# Tuning a minibinder against a response regulator receiver domain

The target is the signal receiver domain of a two-component response regulator from an unclassified Synechococcus. The starting design is a helical minibinder of 67 residues. All structures and binding outcomes here are computed, and none has been tested by experiment.

Target sequence: MSSALVAIVDDDPRIQELLGAELTDLDQPHCSYCSADALLTDINNSQPALIFLDVLMPGMGGMECLQHLRQQGFGGAVVMFSALNDAELQEQAKAAGANGWMLKAALFDNVEAVLNRYLPPA

Starting design: GKSIKEIAEEVAEQFAKKVPDEIRKEAEEALEKELEERGDEMTEKDYADAYLVELIEIRKRAEKKAQ

Structure prediction before any mutation:
């Protein structure tokens, strides 16, 4: 179990609740943001080690958010997640500095493995 | 763009285990109700997320009853 903080960024509160419950069941500290702007406003306070970042959100999308995070020097892991596959967006995320890309359904089936991959060991 | 049926199939196929047809049918029915209530402007992303959520919730209820 890692003591590091995991952030969930998704404008759908149902996604936040469902993924949050998985993290709670694993005793993984986490917080949620309903928008990219909310994350960016709080990022220096929360300092998450891993961010699950939704690709398509109203207003500032996940790709723009990722660019801001990296421009500000955020060094934690960013894993983009989306309900739909998009090879072009996946390549853009990689070029912009994302550490990974996950389909949301696959993430829900593999949460612990994904945490083990991107979080520092306890 | 992708049709609603194509999007639903794409989402259901992302799960590691095949989602049973009765769960998919129940999720589709719940989503049709949401579409009627929200009017005409769900994006492909909105539909995909809503369908995903319904599949996960219905599957969890089915697993809980089987215990």
């Amino acid at each position: 179990m890692s003591s590091a903080l995991v952030a969930i960024v998704d404008d759908d509160p149902r996604i936040q609740e469902l993924l949050g419950a998985e993290l709670t069941d694993l005793d993984q500290p986490h917080c949620s943001y309903c928008s990219a702007d909310a994350l960016l406003t709080d990022i220096n306070n929360s300092q998450p080690a891993l961010i699950f970042l939704d690709v398509l959100m109203p207003g500032m999308g996940g790709m723009e958010c990722l660019q801001h995070l990296r421009q500000q020097g955020f060094g934690g892991a960013v894993v983009m997640f989306s309900a739909l596959n998009d090879a072009e967006l996946q390549e853009q995320a990689k070029a912009a500095g994302a550490n990974g890309w996950m389909l949301k359904a696959a993430l829900f089936d593999n949460v612990e493995a994904v945490l083990n991959r991107y979080l520092p060991p306890a | 763009g992708k049709s609603i049926k194509e999007i639903a199939e794409e989402v259901a196929e992302q799960f590691a285990k095949k989602v049973p047809d009765e769960i998919r049918k129940e999720a589709e029915e719940a989503l049709e109700k949401e579409l009627e209530e929200r009017g005409d402007e769900m994006t492909e992303k909105d539909y995909a997320d809503a369908y995903l959520v319904e599949l996960i919730e219905i599957r969890k209820r089915a697993e809980k009853k089987a215990q």

The binder's third helix makes most of the contacts. Its Lys45 pairs with target Asp11 and Asp54, and its Asp49 with target Lys104. Further along, Ala48, Leu52, Val53 and Ile56 cover a largely nonpolar surface that includes target Leu84, Ala105, Ile15, Leu18 and Phe108. The first helix and the loop after it run past target Leu84, Leu103 and Asp109, while Glu34 in the second helix reaches target Arg14.

Each design is made from, and compared with, the best one so far, called the template. Residues belong to the binder unless marked as the target's.

## E10Q, A16L and A50E

Glu10 rests on target Leu84 and hydrogen-bonds to the backbone of target Asn85. Ala16 holds target Asp109 through its backbone, and Ala50 grazes target Arg14. With these mutations, the binder is predicted to bind less tightly.

Gln10 loses the hydrogen bond and most of the packing, while Leu16 adds contact with target Asn110. Glu50 pairs with target Arg14, but Glu34 lets go, so that salt bridge may simply have changed hands. The template stays.

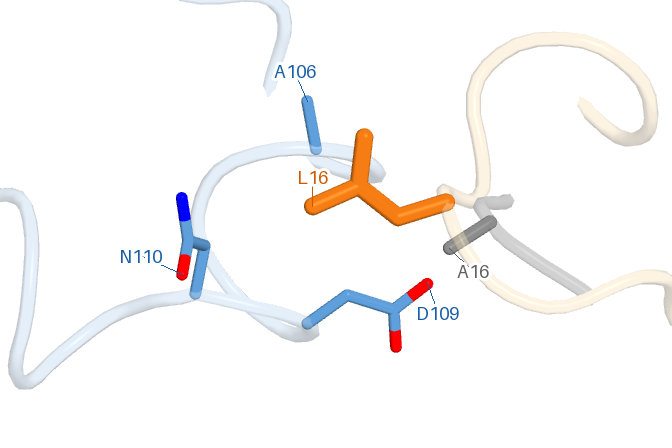
A16L beside target Ala106, Asp109 and Asn110, with the old side chain gray, the new one orange and target residues blue. In every panel, a dashed line is a polar contact in that particular model; the text follows the consensus of the predictions, so the two can differ.

## L55V

Leu55, in the third helix, has no steady contact with the target. Predicted binding after L55V is stronger, and this becomes the template.

Val55 makes no steady contact either. Elsewhere, the Lys17 backbone gains a hydrogen bond to target Asp109 and Leu52 reaches target Phe108, while Gln14 leaves target Ala105. The effect seems indirect, perhaps a change in how the helices settle together.

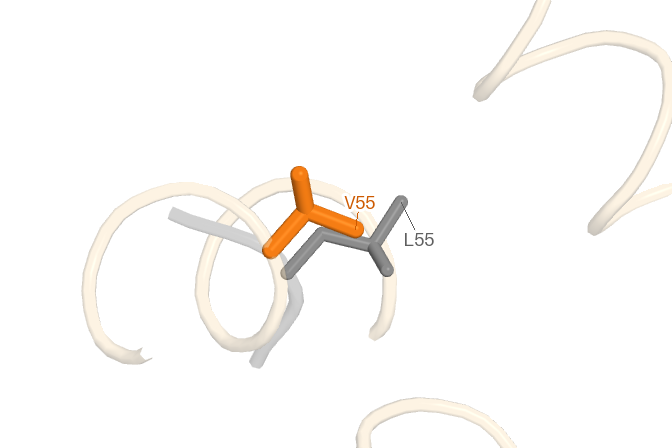
L55V, with no target residue near enough to draw.

## Q14S and K17R

Gln14 lies against target Leu103, and Lys17 touches and hydrogen-bonds to target Asp109. The computed call for this pair is a gain, and both mutations are carried forward.

Ser14 keeps the contact with a smaller side chain. Arg17 keeps the backbone bond and adds a salt bridge to target Asp109, although Leu52 slips off target Phe108. Arginine's guanidinium group suits a carboxylate, which could explain the gain, but neither mutation is tried alone.

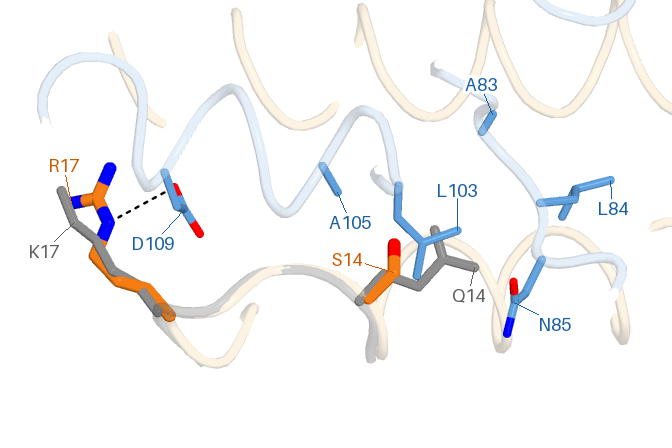
Q14S and K17R with target Ala83, Leu84, Asn85, Leu103, Ala105 and Asp109.

## V53L, I56V and E57Q

Val53 covers target Arg14, Ile15 and Leu18, Ile56 spans target Leu18 and Phe108, and Glu57 leans on target Leu18. This set is predicted to be strongly detrimental relative to the template.

Leu53 keeps the same partners, but Val56 no longer reaches target Leu18 and Gln57 only brushes it. Thinner coverage of that leucine probably outweighs a new salt bridge from Lys60 to target Glu22.

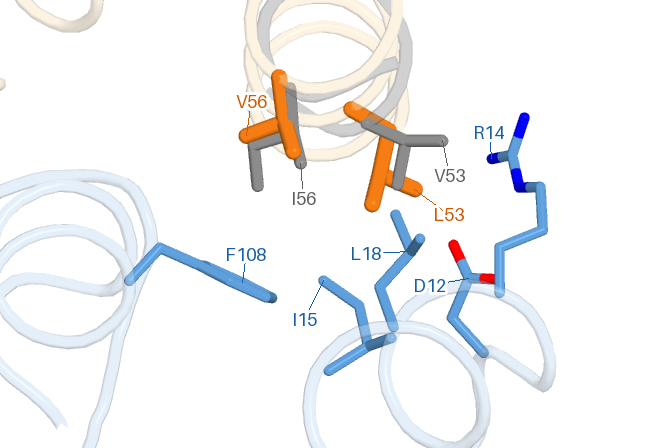
V53L and I56V with target Asp12, Arg14, Ile15, Leu18 and Phe108.

## Y47K, E54Q and E57V

Tyr47 and Glu54 make no steady target contact, while Glu57 sits against target Leu18. Under these mutations, modelled binding is better, and all three enter the template.

Lys47 and Gln54 stay off the interface, and Val57 gives target Leu18 a nonpolar neighbor. Lys60 pairs with target Glu22, while Glu10 loses its hydrogen bond to target Asn85. The binder also becomes less negative, which may suit this acidic target. Packing and charge cannot be separated here.

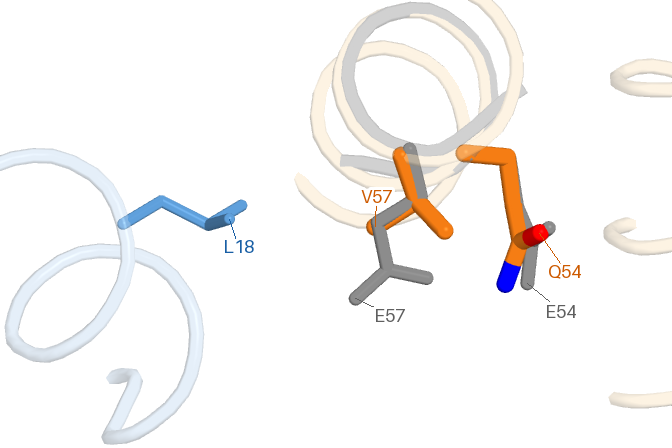
E57V and E54Q with target Leu18.

## V11W

Val11, in the first helix, only skims target Ala83, Leu84 and Ala105. The binder bearing V11W falls far short of the template in the prediction.

Trp11 presses on target Ala83, Lys104 and Ala105, but Glu10 and Ala48 both lose target Leu84. The large ring probably wedges that part of the interface apart: a lightly touching residue does not always mark room to fill.

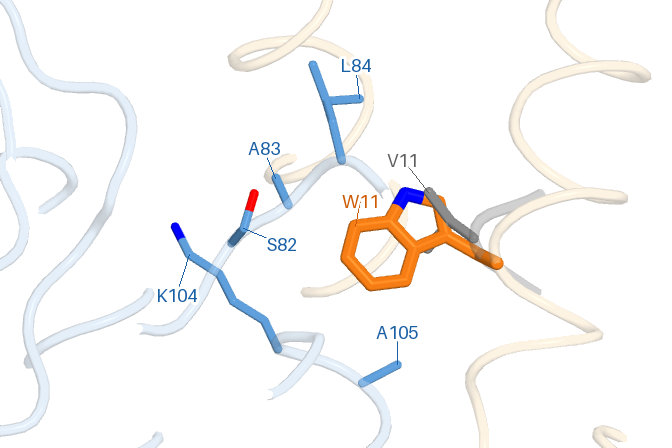
V11W with target Ser82, Ala83, Leu84, Lys104 and Ala105.

## S14E, F15I and E34S

Ser14 contacts target Leu103, Phe15 lies on target Ala105, and Glu34 pairs with target Arg14. With these mutations, the binder is expected to bind far less tightly.

Glu14 still touches target Leu103, but Ile15 makes only glancing contact and Ser34 loses the salt bridge. Arg17 also gives up its backbone bond and packing with target Asp109. Any of these losses could contribute.

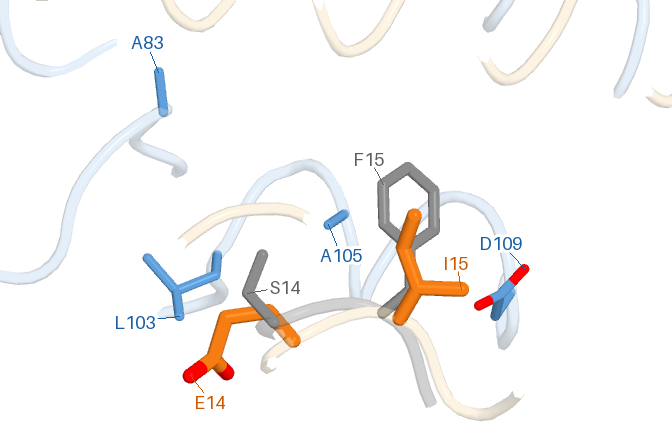
S14E and F15I with target Ala83, Leu103, Ala105 and Asp109.

## A48R

Ala48 sets its methyl group against target Leu84. Computed binding after A48R is much weaker.

Arg48 touches both target Ala83 and Leu84, and Lys45 gains a salt bridge to target Asp10, so the contacts alone do not explain the drop. A long, charged side chain may fit poorly in this close, nonpolar spot.

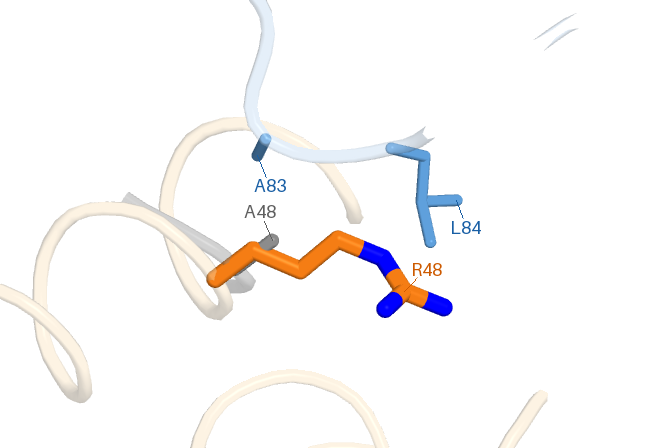
A48R with target Ala83 and Leu84.

## S14E and F15Y

Ser14 and Phe15 meet target Leu103 and Ala105, just ahead of the residues holding target Asp109. The predicted call for this pair is a large loss.

Both contacts survive, and Tyr15 also touches target Asp109, but Ala16 and Arg17 lose their backbone bonds to it. The loop has probably shifted, though either mutation could be responsible.

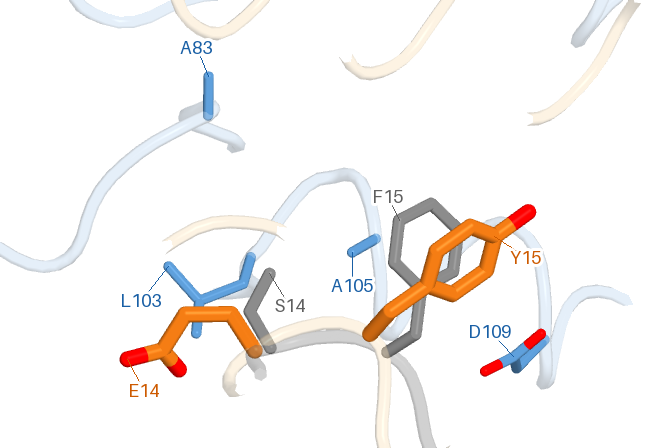
S14E and F15Y with target Ala83, Leu103, Ala105 and Asp109.

## V57I

Val57 rests on target Leu18. V57I is predicted to be about neutral for binding, and the template keeps valine.

Ile57 covers the same leucine, and Glu10 regains its hydrogen bond to target Asn85. Either branched, nonpolar side chain seems adequate here.

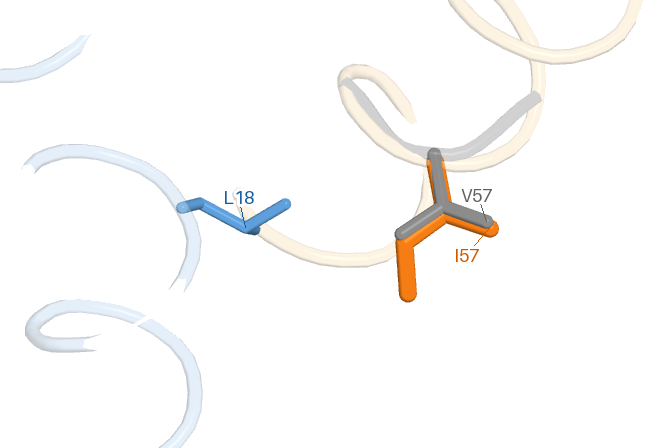
V57I with target Leu18.

## A50I and I56A

Ala50 lightly touches target Arg14, and Ile56 bridges target Leu18 and Phe108. Under these mutations, modelled binding is much worse.

Ile50 packs against target Arg14, but Ala56 loses target Phe108, and Val57 comes off target Leu18. Leu52 picks up the phenylalanine, apparently without making up for the missing isoleucine.

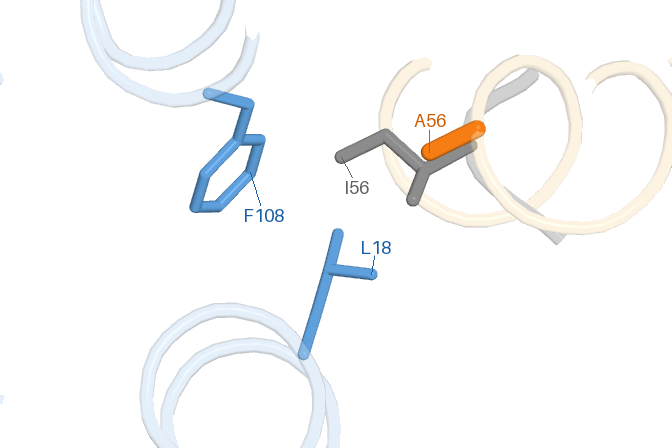
I56A with target Leu18 and Phe108.

## E44Q and I56A

Glu44 brushes target Leu84, while Ile56 sits between target Leu18 and Phe108. The binder bearing this pair is predicted to underperform the template by a wide margin.

Gln44 behaves much like the glutamate. Ala56 again loses target Phe108, and Arg17 stops packing on target Asp109. Since both I56A designs fare badly, the shortened side chain is the likeliest cause.

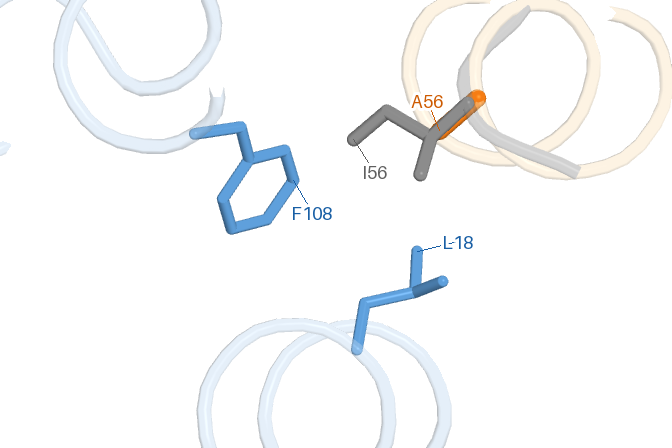
I56A with target Leu18 and Phe108.

## A48L and I56L

Ala48 contacts target Leu84, and Ile56 contacts target Leu18 and Phe108. With leucine at both positions, the binder is expected to bind less tightly.

Leu48 adds target Ala83 and the binder's Leu56 keeps the isoleucine's partners, but Lys60 separates from target Glu22. Extra bulk at 48 or different branching at 56 may shift the helix.

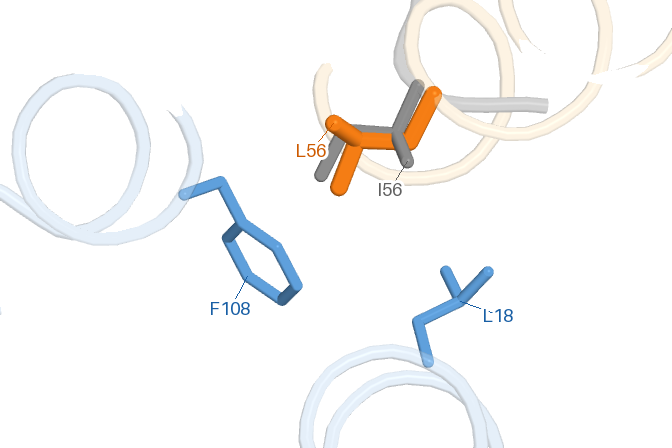
I56L with target Leu18 and Phe108.

## S14Y, A48I and D49K

Ser14 and Ala48 touch target Leu103 and Leu84. Asp49 pairs with target Lys104, close to the like charges of target Asp10, Asp12 and Asp54. Predicted binding after these mutations is far weaker.

The binder has no reliable placement, so new contacts cannot be read. Lysine might seem to suit the acidic cluster, but it would also face target Lys104, and the other mutations add bulk.

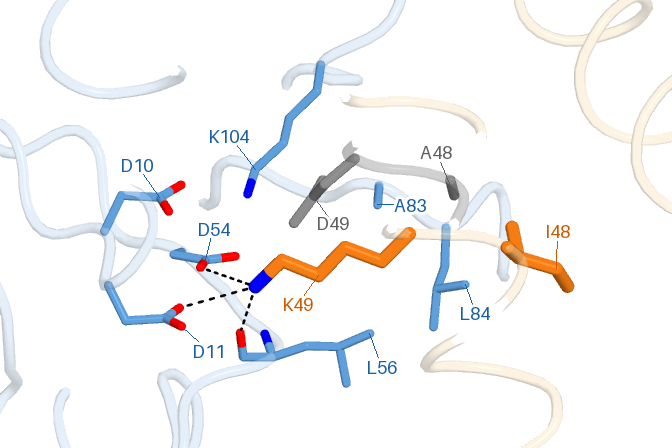
D49K and A48I with target Asp10, Asp11, Asp54, Leu56, Ala83, Leu84 and Lys104.

## S14I and L52Q

Ser14 lies by target Leu103, and Leu52 packs against target Lys104 and Ala105. The computed call is a heavy loss.

The complex does not settle into a trustworthy arrangement. A polar amide in the middle of the interface is a plausible cause, though the larger Ile14 may contribute.

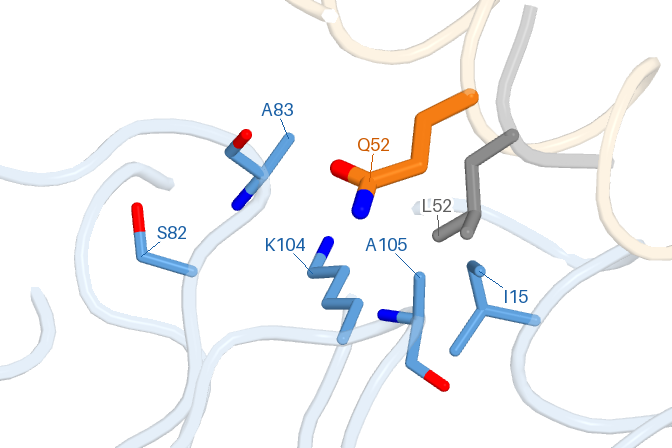
L52Q with target Ile15, Ser82, Ala83, Lys104 and Ala105.

## L52Q

Here only Leu52, the partner of target Lys104 and Ala105, changes. L52Q is predicted to be strongly detrimental to binding.

Gln52 keeps those neighbors and hydrogen-bonds to the backbone of target Ala83. However, Glu10 leaves target Leu84, and Arg17 loses its backbone bond to target Asp109. The new bond probably cannot repay the cost of burying an amide and disturbing the fit.

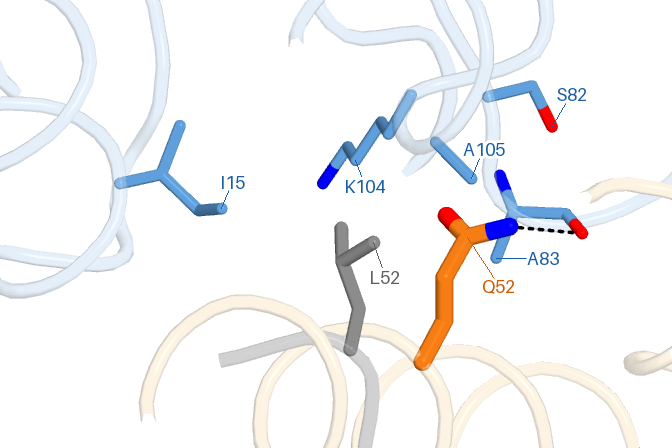
L52Q with target Ile15, Ser82, Ala83, Lys104 and Ala105.

## F15Y, V57F and R59I

Phe15 touches target Ala105, Val57 touches target Leu18, and Arg59 pairs with target Asp109. Under these mutations, modelled binding is far worse.

Tyr15 keeps its contact, but Phe57 hardly reaches the leucine, and Ile59 trades the salt bridge for packing on target Phe108. Ala16 and Arg17 also loosen from target Asp109. Both F15Y designs disturb this loop, which casts suspicion on tyrosine without isolating it.

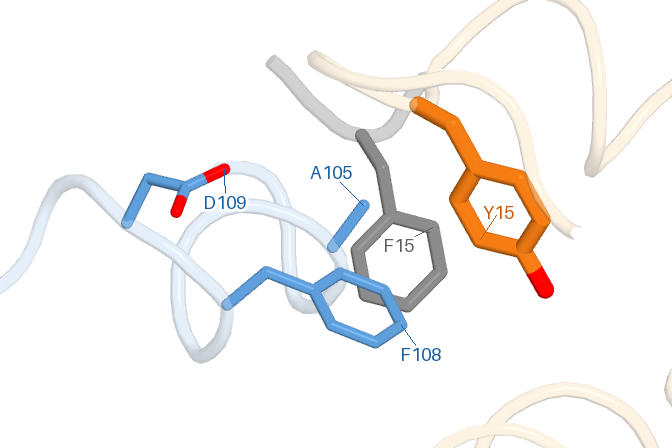
F15Y with target Ala105, Phe108 and Asp109.

## E10S and I56M

Glu10 lies along target Leu84, and Ile56 joins target Leu18 and Phe108. The binder bearing these mutations trails the template in the prediction.

Ser10 scarcely reaches its partner. Met56 keeps both contacts, but Val57 loses target Leu18. Reduced coverage of either target leucine could explain the result.

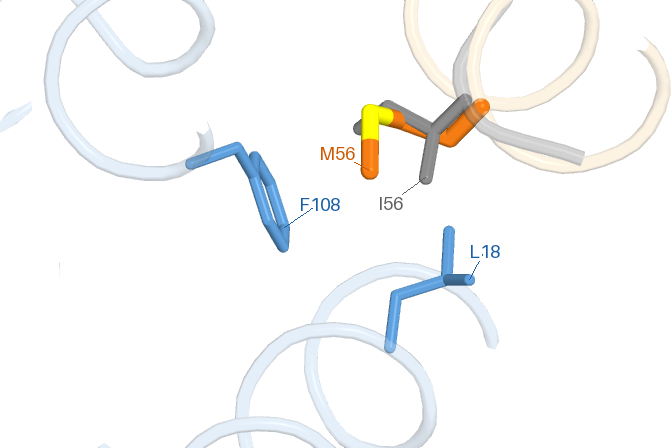
I56M with target Leu18 and Phe108.

## A48M and D49Y

Ala48 sits on target Leu84, and Asp49 forms a salt bridge with target Lys104. With these mutations, the binder is predicted to bind far less tightly.

No dependable binding position emerges. Larger side chains may crowd this end of the helix, and tyrosine cannot supply the negative charge.

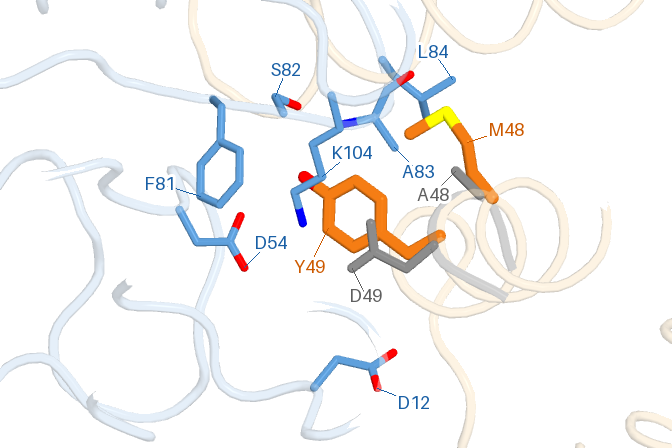
D49Y and A48M, overlaid on the template's pose, with target Asp12, Asp54, Phe81, Ser82, Ala83, Leu84 and Lys104.

## The best design

The best design carries Q14S, K17R, Y47K, E54Q, L55V and E57V. It is predicted to bind far better than the start, with a confidently modelled interface.

Final sequence: GKSIKEIAEEVAESFARKVPDEIRKEAEEALEKELEERGDEMTEKDKADAYLVQVIVIRKRAEKKAQ

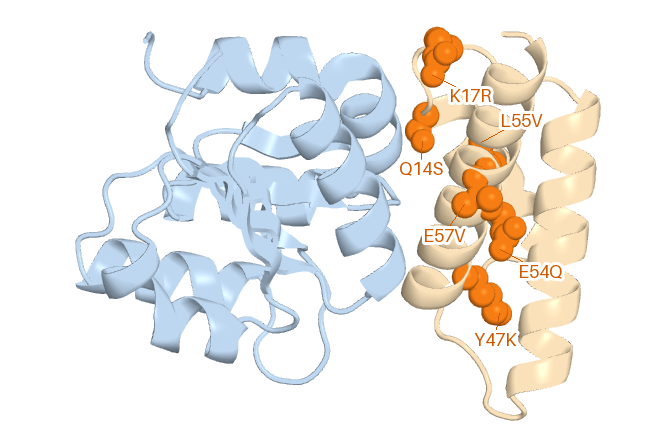
The whole final complex, with the target pale blue, the binder pale orange and the side chains that differ from the start as orange spheres.

## What the target wants from a binder

The predictions favor a closely fitted, nonpolar face on the third helix. That means small Ala48 against target Leu84, Leu52 on target Lys104 and Ala105, Val53 over target Ile15 and Leu18, and Ile56 spanning target Leu18 and Phe108. Valine or isoleucine serves at 57, and valine is preferred to leucine at 55, off the interface.

Around this face, the favored design matches the target's charges. Lys45 meets target Asp11 and Asp54, Asp49 meets target Lys104, Glu34 meets target Arg14, and Lys60 meets target Glu22. Target Asp109 is held by Arg17, Arg59 and the loop backbone, with Ser14 and Phe15 alongside, while Glu10 covers target Leu84.

The predictions argue against tryptophan at 11, arginine at 48 and glutamine at 52, each tried alone. Combined mutations also caution against other bulky residues at 48, replacing Phe15 or Asp49, shortening Ile56, and loosening the loop from target Asp109. An added contact seldom appears to help when it displaces those already in place.